# Mutating a minibinder against an ant CYTH domain protein

The starting design is a 90-residue minibinder that lays its second helix, a pair of strands with an acidic loop between them, and the end of its third helix against a CYTH domain-containing protein from Formicinae ants. Structures and outcomes alike are computed here, so every statement about binding is a prediction rather than a measurement.

Target sequence: MENIEIKAKIHDIDRVISKAKELSNNDGKIIKQHDVFFNATKSRLKLRKFEDGTAQLISYARPNVIGPKVSVYDKASIYADTVDLIEHILSDSIGVMGVVKKTRHLYMVDRTRVHIDNVDDLGNFIELEVMMRSDNKNIVDCDRETAEKIATDLMQALSIKEEDLIAEAYIDLLNRKNNLNMDSAQM

Starting binder: DEEDEEDEEEDEEMQEMEQLFRQAMERYAKKNGMSISEEELERLFFQFVMMYLYEGDSDGDDAGYFEDYTPEELQQAIEEFIEGYARRNQ

Predicted starting complex, target first:
Amino acid sequence: MENIEIKAKIHDIDRVISKAKELSNNDGKIIKQHDVFFNATKSRLKLRKFEDGTAQLISYARPNVIGPKVSVYDKASIYADTVDLIEHILSDSIGVMGVVKKTRHLYMVDRTRVHIDNVDDLGNFIELEVMMRSDNKNIVDCDRETAEKIATDLMQALSIKEEDLIAEAYIDLLNRKNNLNMDSAQM
Amino acid sequence: DEEDEEDEEEDEEMQEMEQLFRQAMERYAKKNGMSISEEELERLFFQFVMMYLYEGDSDGDDAGYFEDYTPEELQQAIEEFIEGYARRNQ
Repeated sequence: MENIEIKAKIHDIDRVISKAKELSNNDGKIIKQHDVFFNATKSRLKLRKFEDGTAQLISYARPNVIGPKVSVYDKASIYADTVDLIEHILSDSIGVMGVVKKTRHLYMVDRTRVHIDNVDDLGNFIELEVMMRSDNKNIVDCDRETAEKIATDLMQALSIKEEDLIAEAYIDLLNRKNNLNMDSAQM
Repeated sequence: DEEDEEDEEEDEEMQEMEQLFRQAMERYAKKNGMSISEEELERLFFQFVMMYLYEGDSDGDDAGYFEDYTPEELQQAIEEFIEGYARRNQ
């Protein structure tokens, strides 16, 4: 899957949600995610916990790896009665890098996935993923120029400003914020 | 054809999933006195796949992946999609 991605801070989450509902003509999907990240040396490792008490242990490529974008996730489903033990084993053995908890409002606007996220302890964000390629034989691919125009038009429709654009993952933003707090406390 | 059995099985699963989705959407349309074109069904199926079957949780890290669903999970996801669609079209 190839796409164009845009990520930004947002200042009025309710207005953006209302606009996304209008543009998609859909009430969307609400996803609550509780990700515990561990200190892994070769990949990014997280335990994604769900509201029903189950979880997934997920390993994937770290950011900034140069090369073909192959979405390789190794994941294992964890039964609810085992989740706390797995979390304890990993936390005690290799330590927790950080925790990302968020409520995601997901919409499809034509060929664009729209994520409107309230991220605990960090703030509100939007991600646009304009799909250029699909393995679905019934969906026509679009070129990069077309995808970039789609993204730009949608940024304008959602009132996303260039000054609010960001590039970092939530876990990295949270860790940066926490490091600033530690530095202040030590001064 | 040099495609292995894995590719052929994936095509059959996608076709079965699409057929289940189309049947559910057509039942919804009939119940509400609507007609849905083939082009619209294709767009709705794409939206369903990308909303319910694609795990595009990048958080800025990397590209996503597609989930495997049991038949029961797939049926529930289809029903949730249609409920969301119906609420906006009432």

Helix 2 covers a greasy patch around target Met108 and Met131, while the strands and loop meet a largely basic surface. Helix 3 ends beside target Asp27. Each variant is built on and compared with the template, the best design so far. Mutations always refer to the binder.

## Helix 2 and the acidic loop

The first variant, p.Met50Glu, replaces a methionine that rests on target Met1, Met108, Arg113 and Met131. By the model, it is about as likely to bind as the template. Glu50 keeps the Met108 contact and a backbone hydrogen bond to Arg113, and adds a salt bridge to that arginine, which may offset the lost packing.

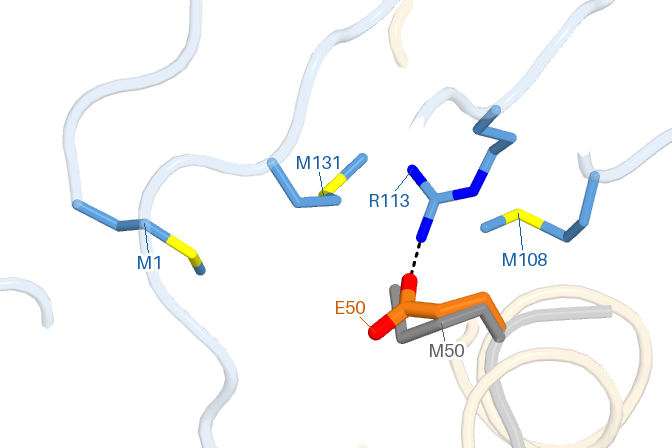
p.Met50Glu beside target Met1, Met108, Arg113 and Met131, with the old side chain gray, the new one orange and target residues blue. Each close-up shows one of several predicted models, with close polar atoms joined by dashes; only those that persist from model to model count as bonds in the text.

In the loop, p.Gly60Met changes a glycine that only grazes target Lys7, Glu127 and Ala169. The calculation has no preference. Met60 reaches target Tyr60 and Tyr73, but binder Asp61 loses its hold on target Arg44 and Tyr60, so the effects plausibly cancel.

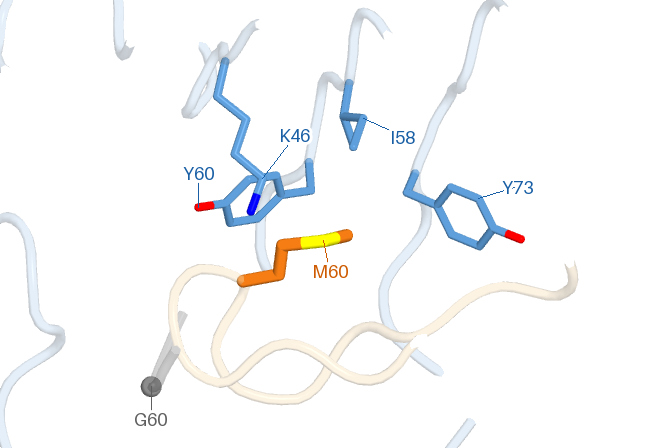
p.Gly60Met near target Tyr60 and Tyr73, with the old binder laid onto the new pose.

With p.Phe46Arg, the binder gives up a ring lying against target Met108, Arg111, Met131 and Ile139. Predicted binding hardly moves. The pose shifts, Arg46 hydrogen-bonds to the backbone of target Asn138, and binder Met50 takes over the Ile139 contact, perhaps compensating for the ring.

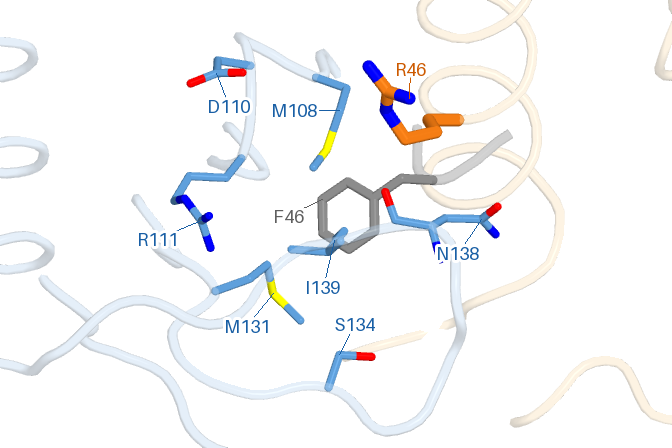
p.Phe46Arg among target Met108, Arg111, Met131, Asn138 and Ile139.

The next variant combines p.Glu18Asp, p.Gln47Leu and p.Asp62Glu. Gln47 sits against target Met108, while Glu18 and Asp62 just brush target Asn138 and Tyr73, respectively. The combination is neither favored nor disfavored. Leu47 still meets Met108 and both acids stay peripheral, which may be why little changes.

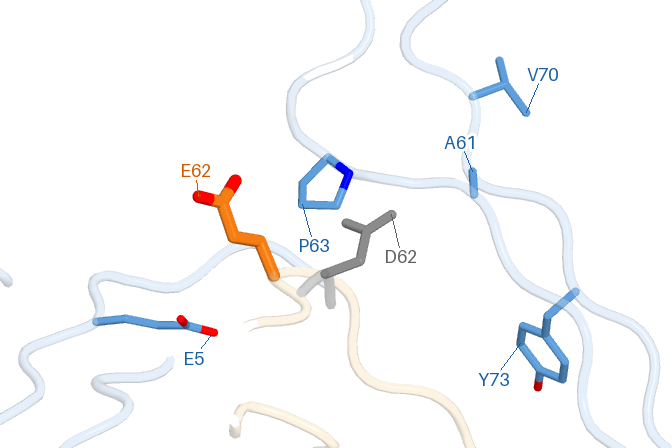
p.Asp62Glu near target Glu5, Pro63 and Tyr73.

On strand 2, p.Ala63Gly trims a residue whose backbone hydrogen-bonds to target Tyr73. The model finds binding about equally likely. Glycine makes the same bond, so the methyl group seems dispensable.

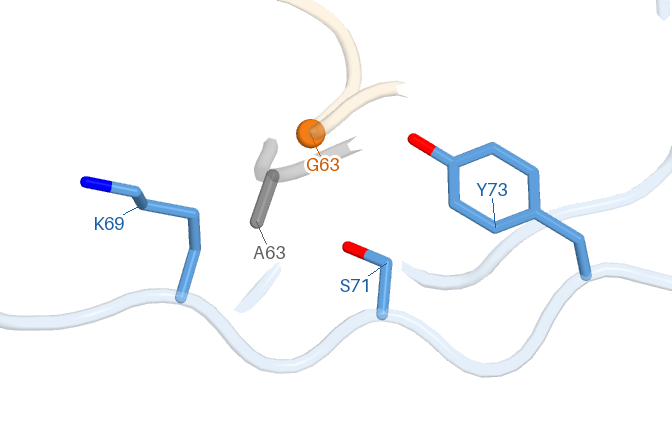
p.Ala63Gly beside target Lys69, Ser71 and Tyr73.

On strand 1, p.Asp57Lys reverses a charge that pairs with target Lys46 but lies close to target Asp35. The calculation calls it even. Lys57 pairs with target Glu5 instead, suggesting that this mixed surface offers a partner for either charge.

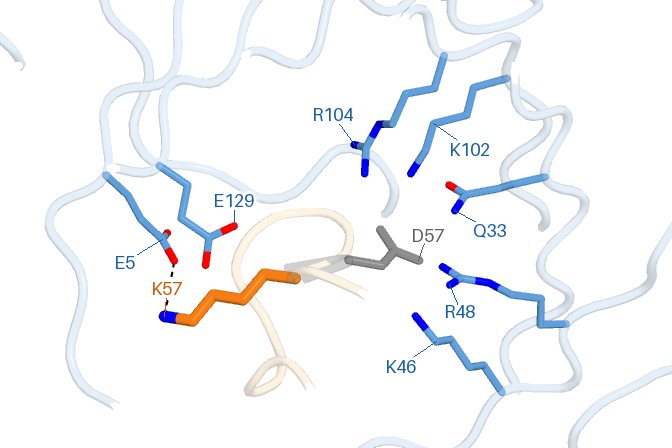
p.Asp57Lys among target Glu5, Lys46 and Arg48.

## Helix 3 and the strand region

Near the binder's C-terminus, p.Arg87Tyr replaces an arginine that forms a salt bridge with target Asp27. This variant is more likely to bind, by the model, and becomes the template. Tyr87 leans against Asp27, and binder Arg88 also loses its salt bridge there. An uncharged residue may suit this spot, though the contacts alone do not explain the gain.

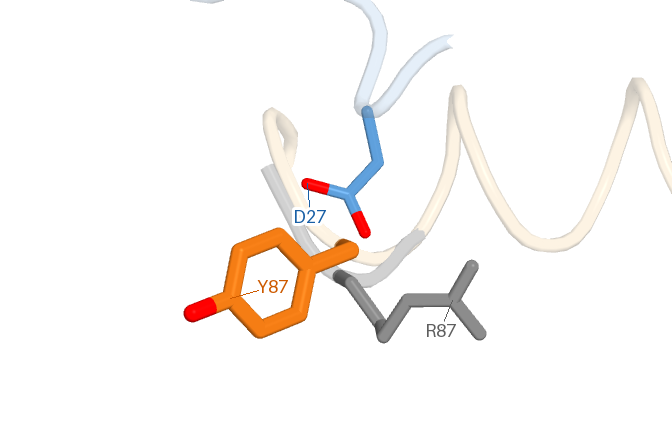
p.Arg87Tyr next to target Asp27.

Back in the loop, p.Gly60Asp alters a glycine that now skims target Arg44 and Ala169. The calculation rates it level with the template. Asp60 pairs with Arg44 and hydrogen-bonds to target Tyr60, but binder Asp61 stops packing on that tyrosine and comes near target Glu5. The adjacent acids may be competing for the same partners.

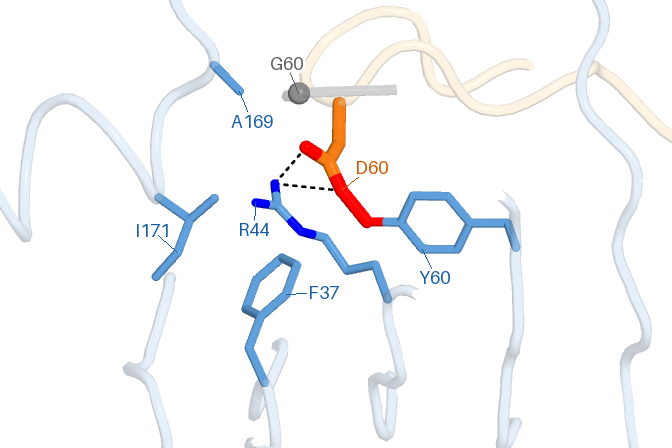
p.Gly60Asp beside target Arg44, Tyr60 and Ala169.

Then p.Tyr54Val, p.Glu55Asp and p.Gly60Asn arrive together. Tyr54 covers target Arg113 and Met131, Glu55 engages target Gln33 and Arg48, and Gly60 makes only glancing contact. Modelled binding is essentially unchanged. Val54 retains just a backbone bond to Arg113, Asp55 bridges target Arg48 and Lys75, and Asn60 meets target Tyr60. New polar contacts may balance the lost ring.

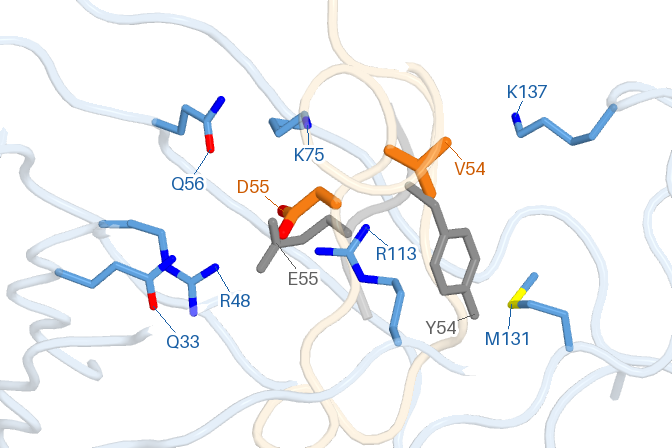
p.Glu55Asp and p.Tyr54Val near target Arg48, Lys75, Arg113 and Met131.

On helix 3, p.Arg88His swaps a residue nestled against target Lys21, Asn25 and Asn26. It is no more or less likely to bind, by the model. His88 touches the same residues, so the positive charge appears unnecessary in this template.

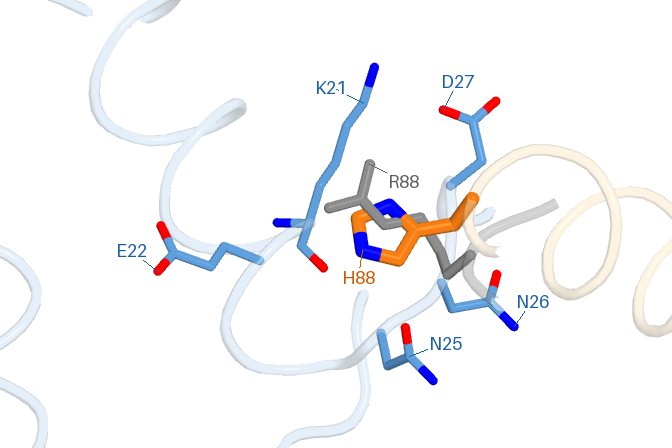
p.Arg88His against target Lys21, Asn25 and Asn26.

## Helix 2 around target Met108

One variant joins p.Glu42Gln, p.Arg43Glu and p.Gln47Tyr. Glu42 hydrogen-bonds to target Asn136 and Asn138, and Arg43 grazes target Ile139. In this template, Gln47 both lies on target Met108 and bonds to the backbone of target Asp110. The calculation disfavors the set. Gln42 barely reaches the asparagines, Glu43 has no lasting contact, and Tyr47 keeps only Met108. Lost hydrogen bonds are a plausible cause, but no single mutation can be blamed.

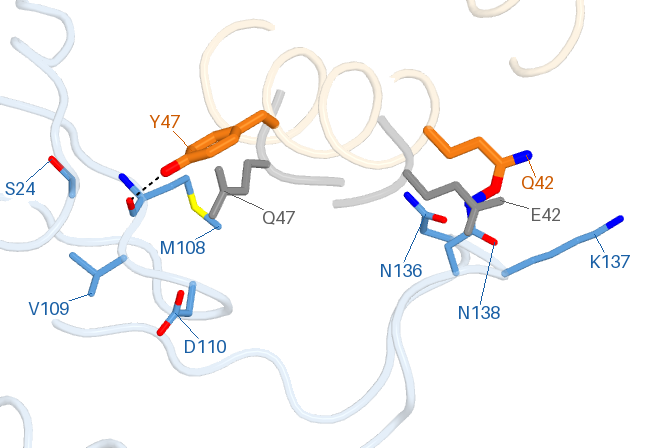
p.Gln47Tyr and p.Glu42Gln near target Met108, Asp110, Asn136 and Asn138.

By itself, p.Gln47Met replaces that same glutamine between target Met108 and Asp110. The model makes it less likely to bind. Met47 still rests on Met108 but cannot donate the hydrogen bond, which probably accounts for the drop. Leucine was tolerated earlier, but alongside other mutations and in a template where Gln47 showed no such bond.

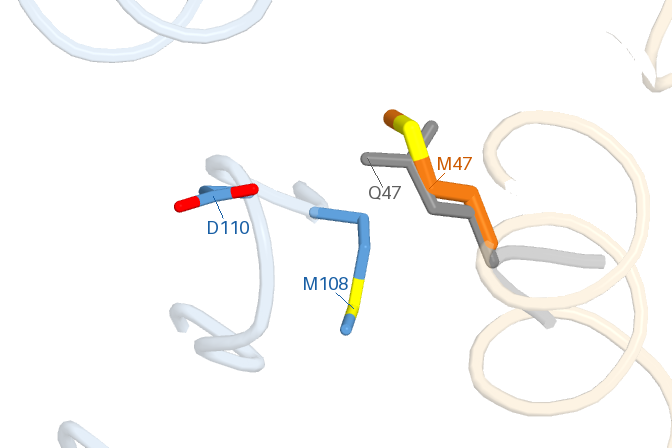
p.Gln47Met beside target Met108 and Asp110.

## The loop and the target's Asp27 edge

The following variant carries p.Gly60Asp, p.Asp61Phe and p.Tyr65Glu. Gly60 skims target Arg44 and Ala169, Asp61 bonds to target Arg44 and Tyr60, and Tyr65 lies on target Tyr73. The calculation favors it, and all three mutations enter the template.

In a shifted pose, Asp60 pairs with target Lys46 and hydrogen-bonds to target Tyr60. Phe61 settles against target Tyr60 and Tyr73, while Glu65 forms a salt bridge with target Lys75. Binder Gln47 now bonds to the backbones of target Ser24 and Met108. The rearranged acids may fit the lysines better, but since p.Gly60Asp alone was neutral, the credit stays with the combination.

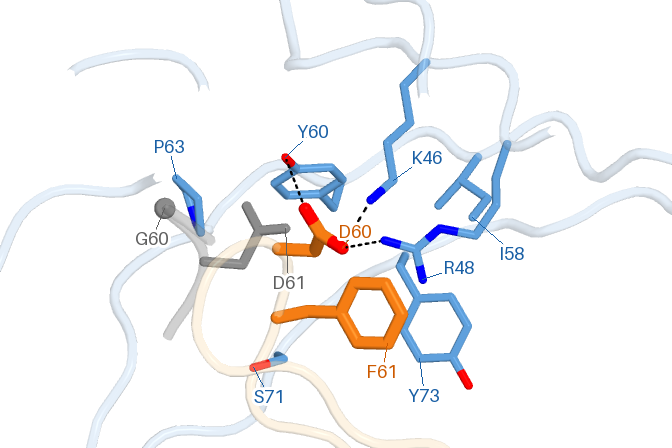
p.Asp61Phe and p.Gly60Asp among target Lys46, Ile58, Tyr60 and Tyr73.

In helix 3, p.Gly84Lys adds a side chain where the binder's backbone hydrogen-bonds directly to that of target Asp27. By the model, the variant is far less likely to bind. Lys84 finds no steady partner despite the nearby acid, and binder Gln47 loses its bonds to the target backbone. Such a close approach probably leaves no room for a long side chain.

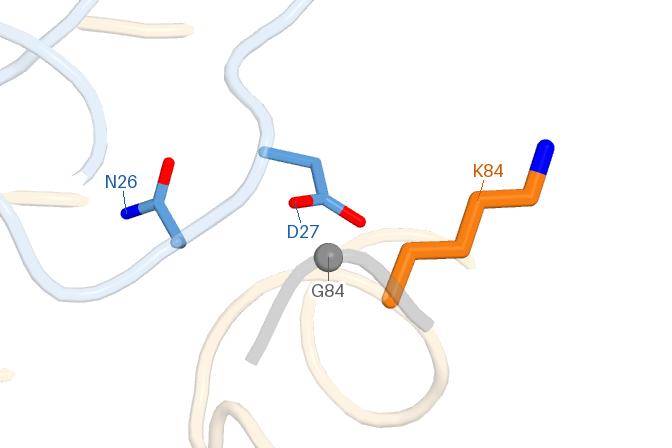
p.Gly84Lys near target Asn26 and Asp27.

The reversion p.Phe61Asp removes the ring from target Tyr60 and Tyr73. The calculation sees little difference, and the template keeps Phe61. Asp61 makes no stable contact, while binder Asp62 picks up target Lys46. The ring therefore seems not to be essential to the earlier gain.

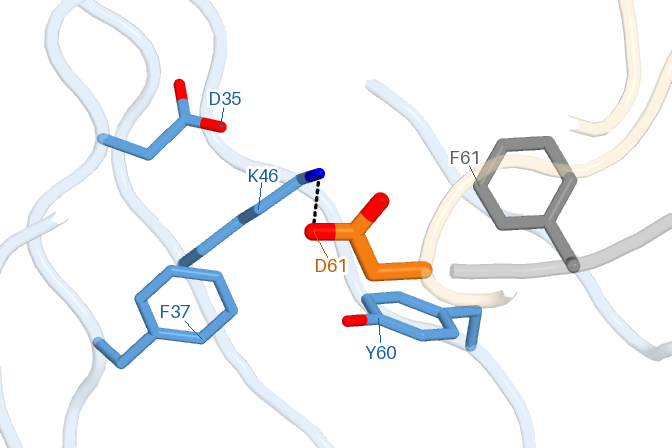
p.Phe61Asp near target Lys46 and Tyr60, with the old binder laid onto the new pose.

With p.Tyr87Asn, a small amide replaces the ring leaning on target Asp27. This is favored by the calculation and is carried forward. Asn87 both touches and hydrogen-bonds to Asp27, binder Arg88 packs there too, and the backbone of binder Phe81 bonds to target Asn26. A compact, neutral donor likely lets the helix seat more snugly than arginine or tyrosine does.

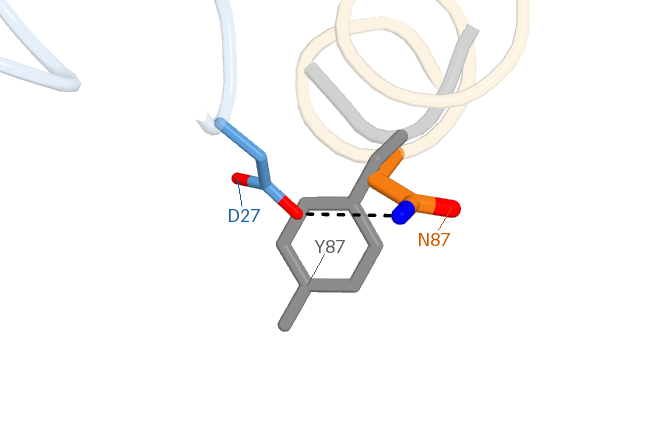
p.Tyr87Asn next to target Asp27.

Another variant groups p.Glu18Gln, p.Met50Glu and p.Arg88His. Glu18 has no steady partner, Met50 covers target Met108 and Met131, and Arg88 spans target Lys21, Asn25, Asn26 and Asp27. Binding becomes less likely, by the model. Gln18 grazes target Asn138, Glu50 pairs with target Arg113, and His88 bonds to the Lys21 backbone but leaves Asp27. The hydrogen bonds from binder Phe81 and Asn87 disappear, which may explain the loss. Although p.Met50Glu and p.Arg88His were each neutral in earlier templates, their roles here cannot be separated.

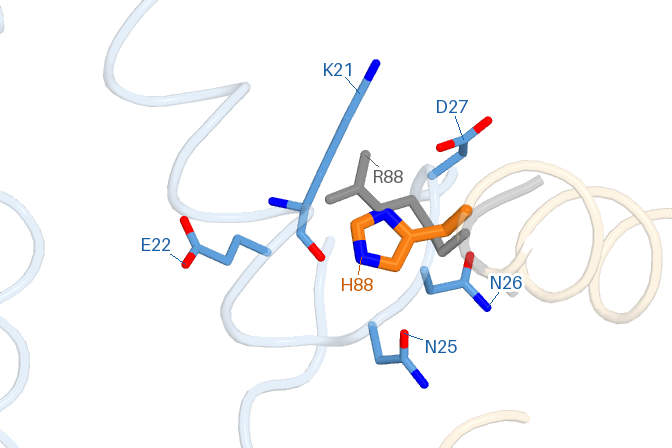
p.Arg88His beside target Lys21, Asn25, Asn26 and Asp27.

## What this target wants from a binder

The best design is the p.Tyr87Asn variant, which differs from the start by p.Gly60Asp, p.Asp61Phe, p.Tyr65Glu and p.Arg87Asn. By the model, it is far more likely to bind than the starting design, and its interface is predicted with confidence.

Final binder: DEEDEEDEEEDEEMQEMEQLFRQAMERYAKKNGMSISEEELERLFFQFVMMYLYEGDSDDFDAGEFEDYTPEELQQAIEEFIEGYANRNQ

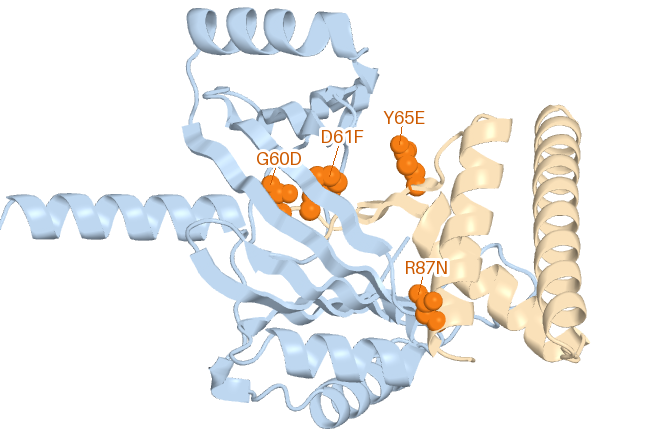
The whole final complex, with the target pale blue, the binder pale orange and side chains that differ from the start as orange spheres.

At the target's Asn26 and Asp27 edge, the predictions favor a close fit, with glycine at binder position 84 and a small, neutral hydrogen-bond donor at 87, backed by Arg88. On helix 2, they favor Gln47, whose amide can reach the target backbone. Binder Phe46, Met50, Met51 and Tyr54 cover the patch around target Met108 and Met131, though positions 46, 50 and 54 each tolerated a substitution.

Along the strands and loop, the favored design offers acids to the target's basic residues: Asp59 to Lys7, Asp57 to Lys46 and Arg48, Asp60 to Lys46, and Glu55, Glu65 and Glu67 to Lys75. Binder positions 57, 61 and 63 appear forgiving.

The calculations argue against a long side chain at binder position 84 and against giving up Gln47's hydrogen bonds. They also warn against assuming that an added salt bridge improves predicted binding, or that mutations neutral in one template stay neutral when combined in another.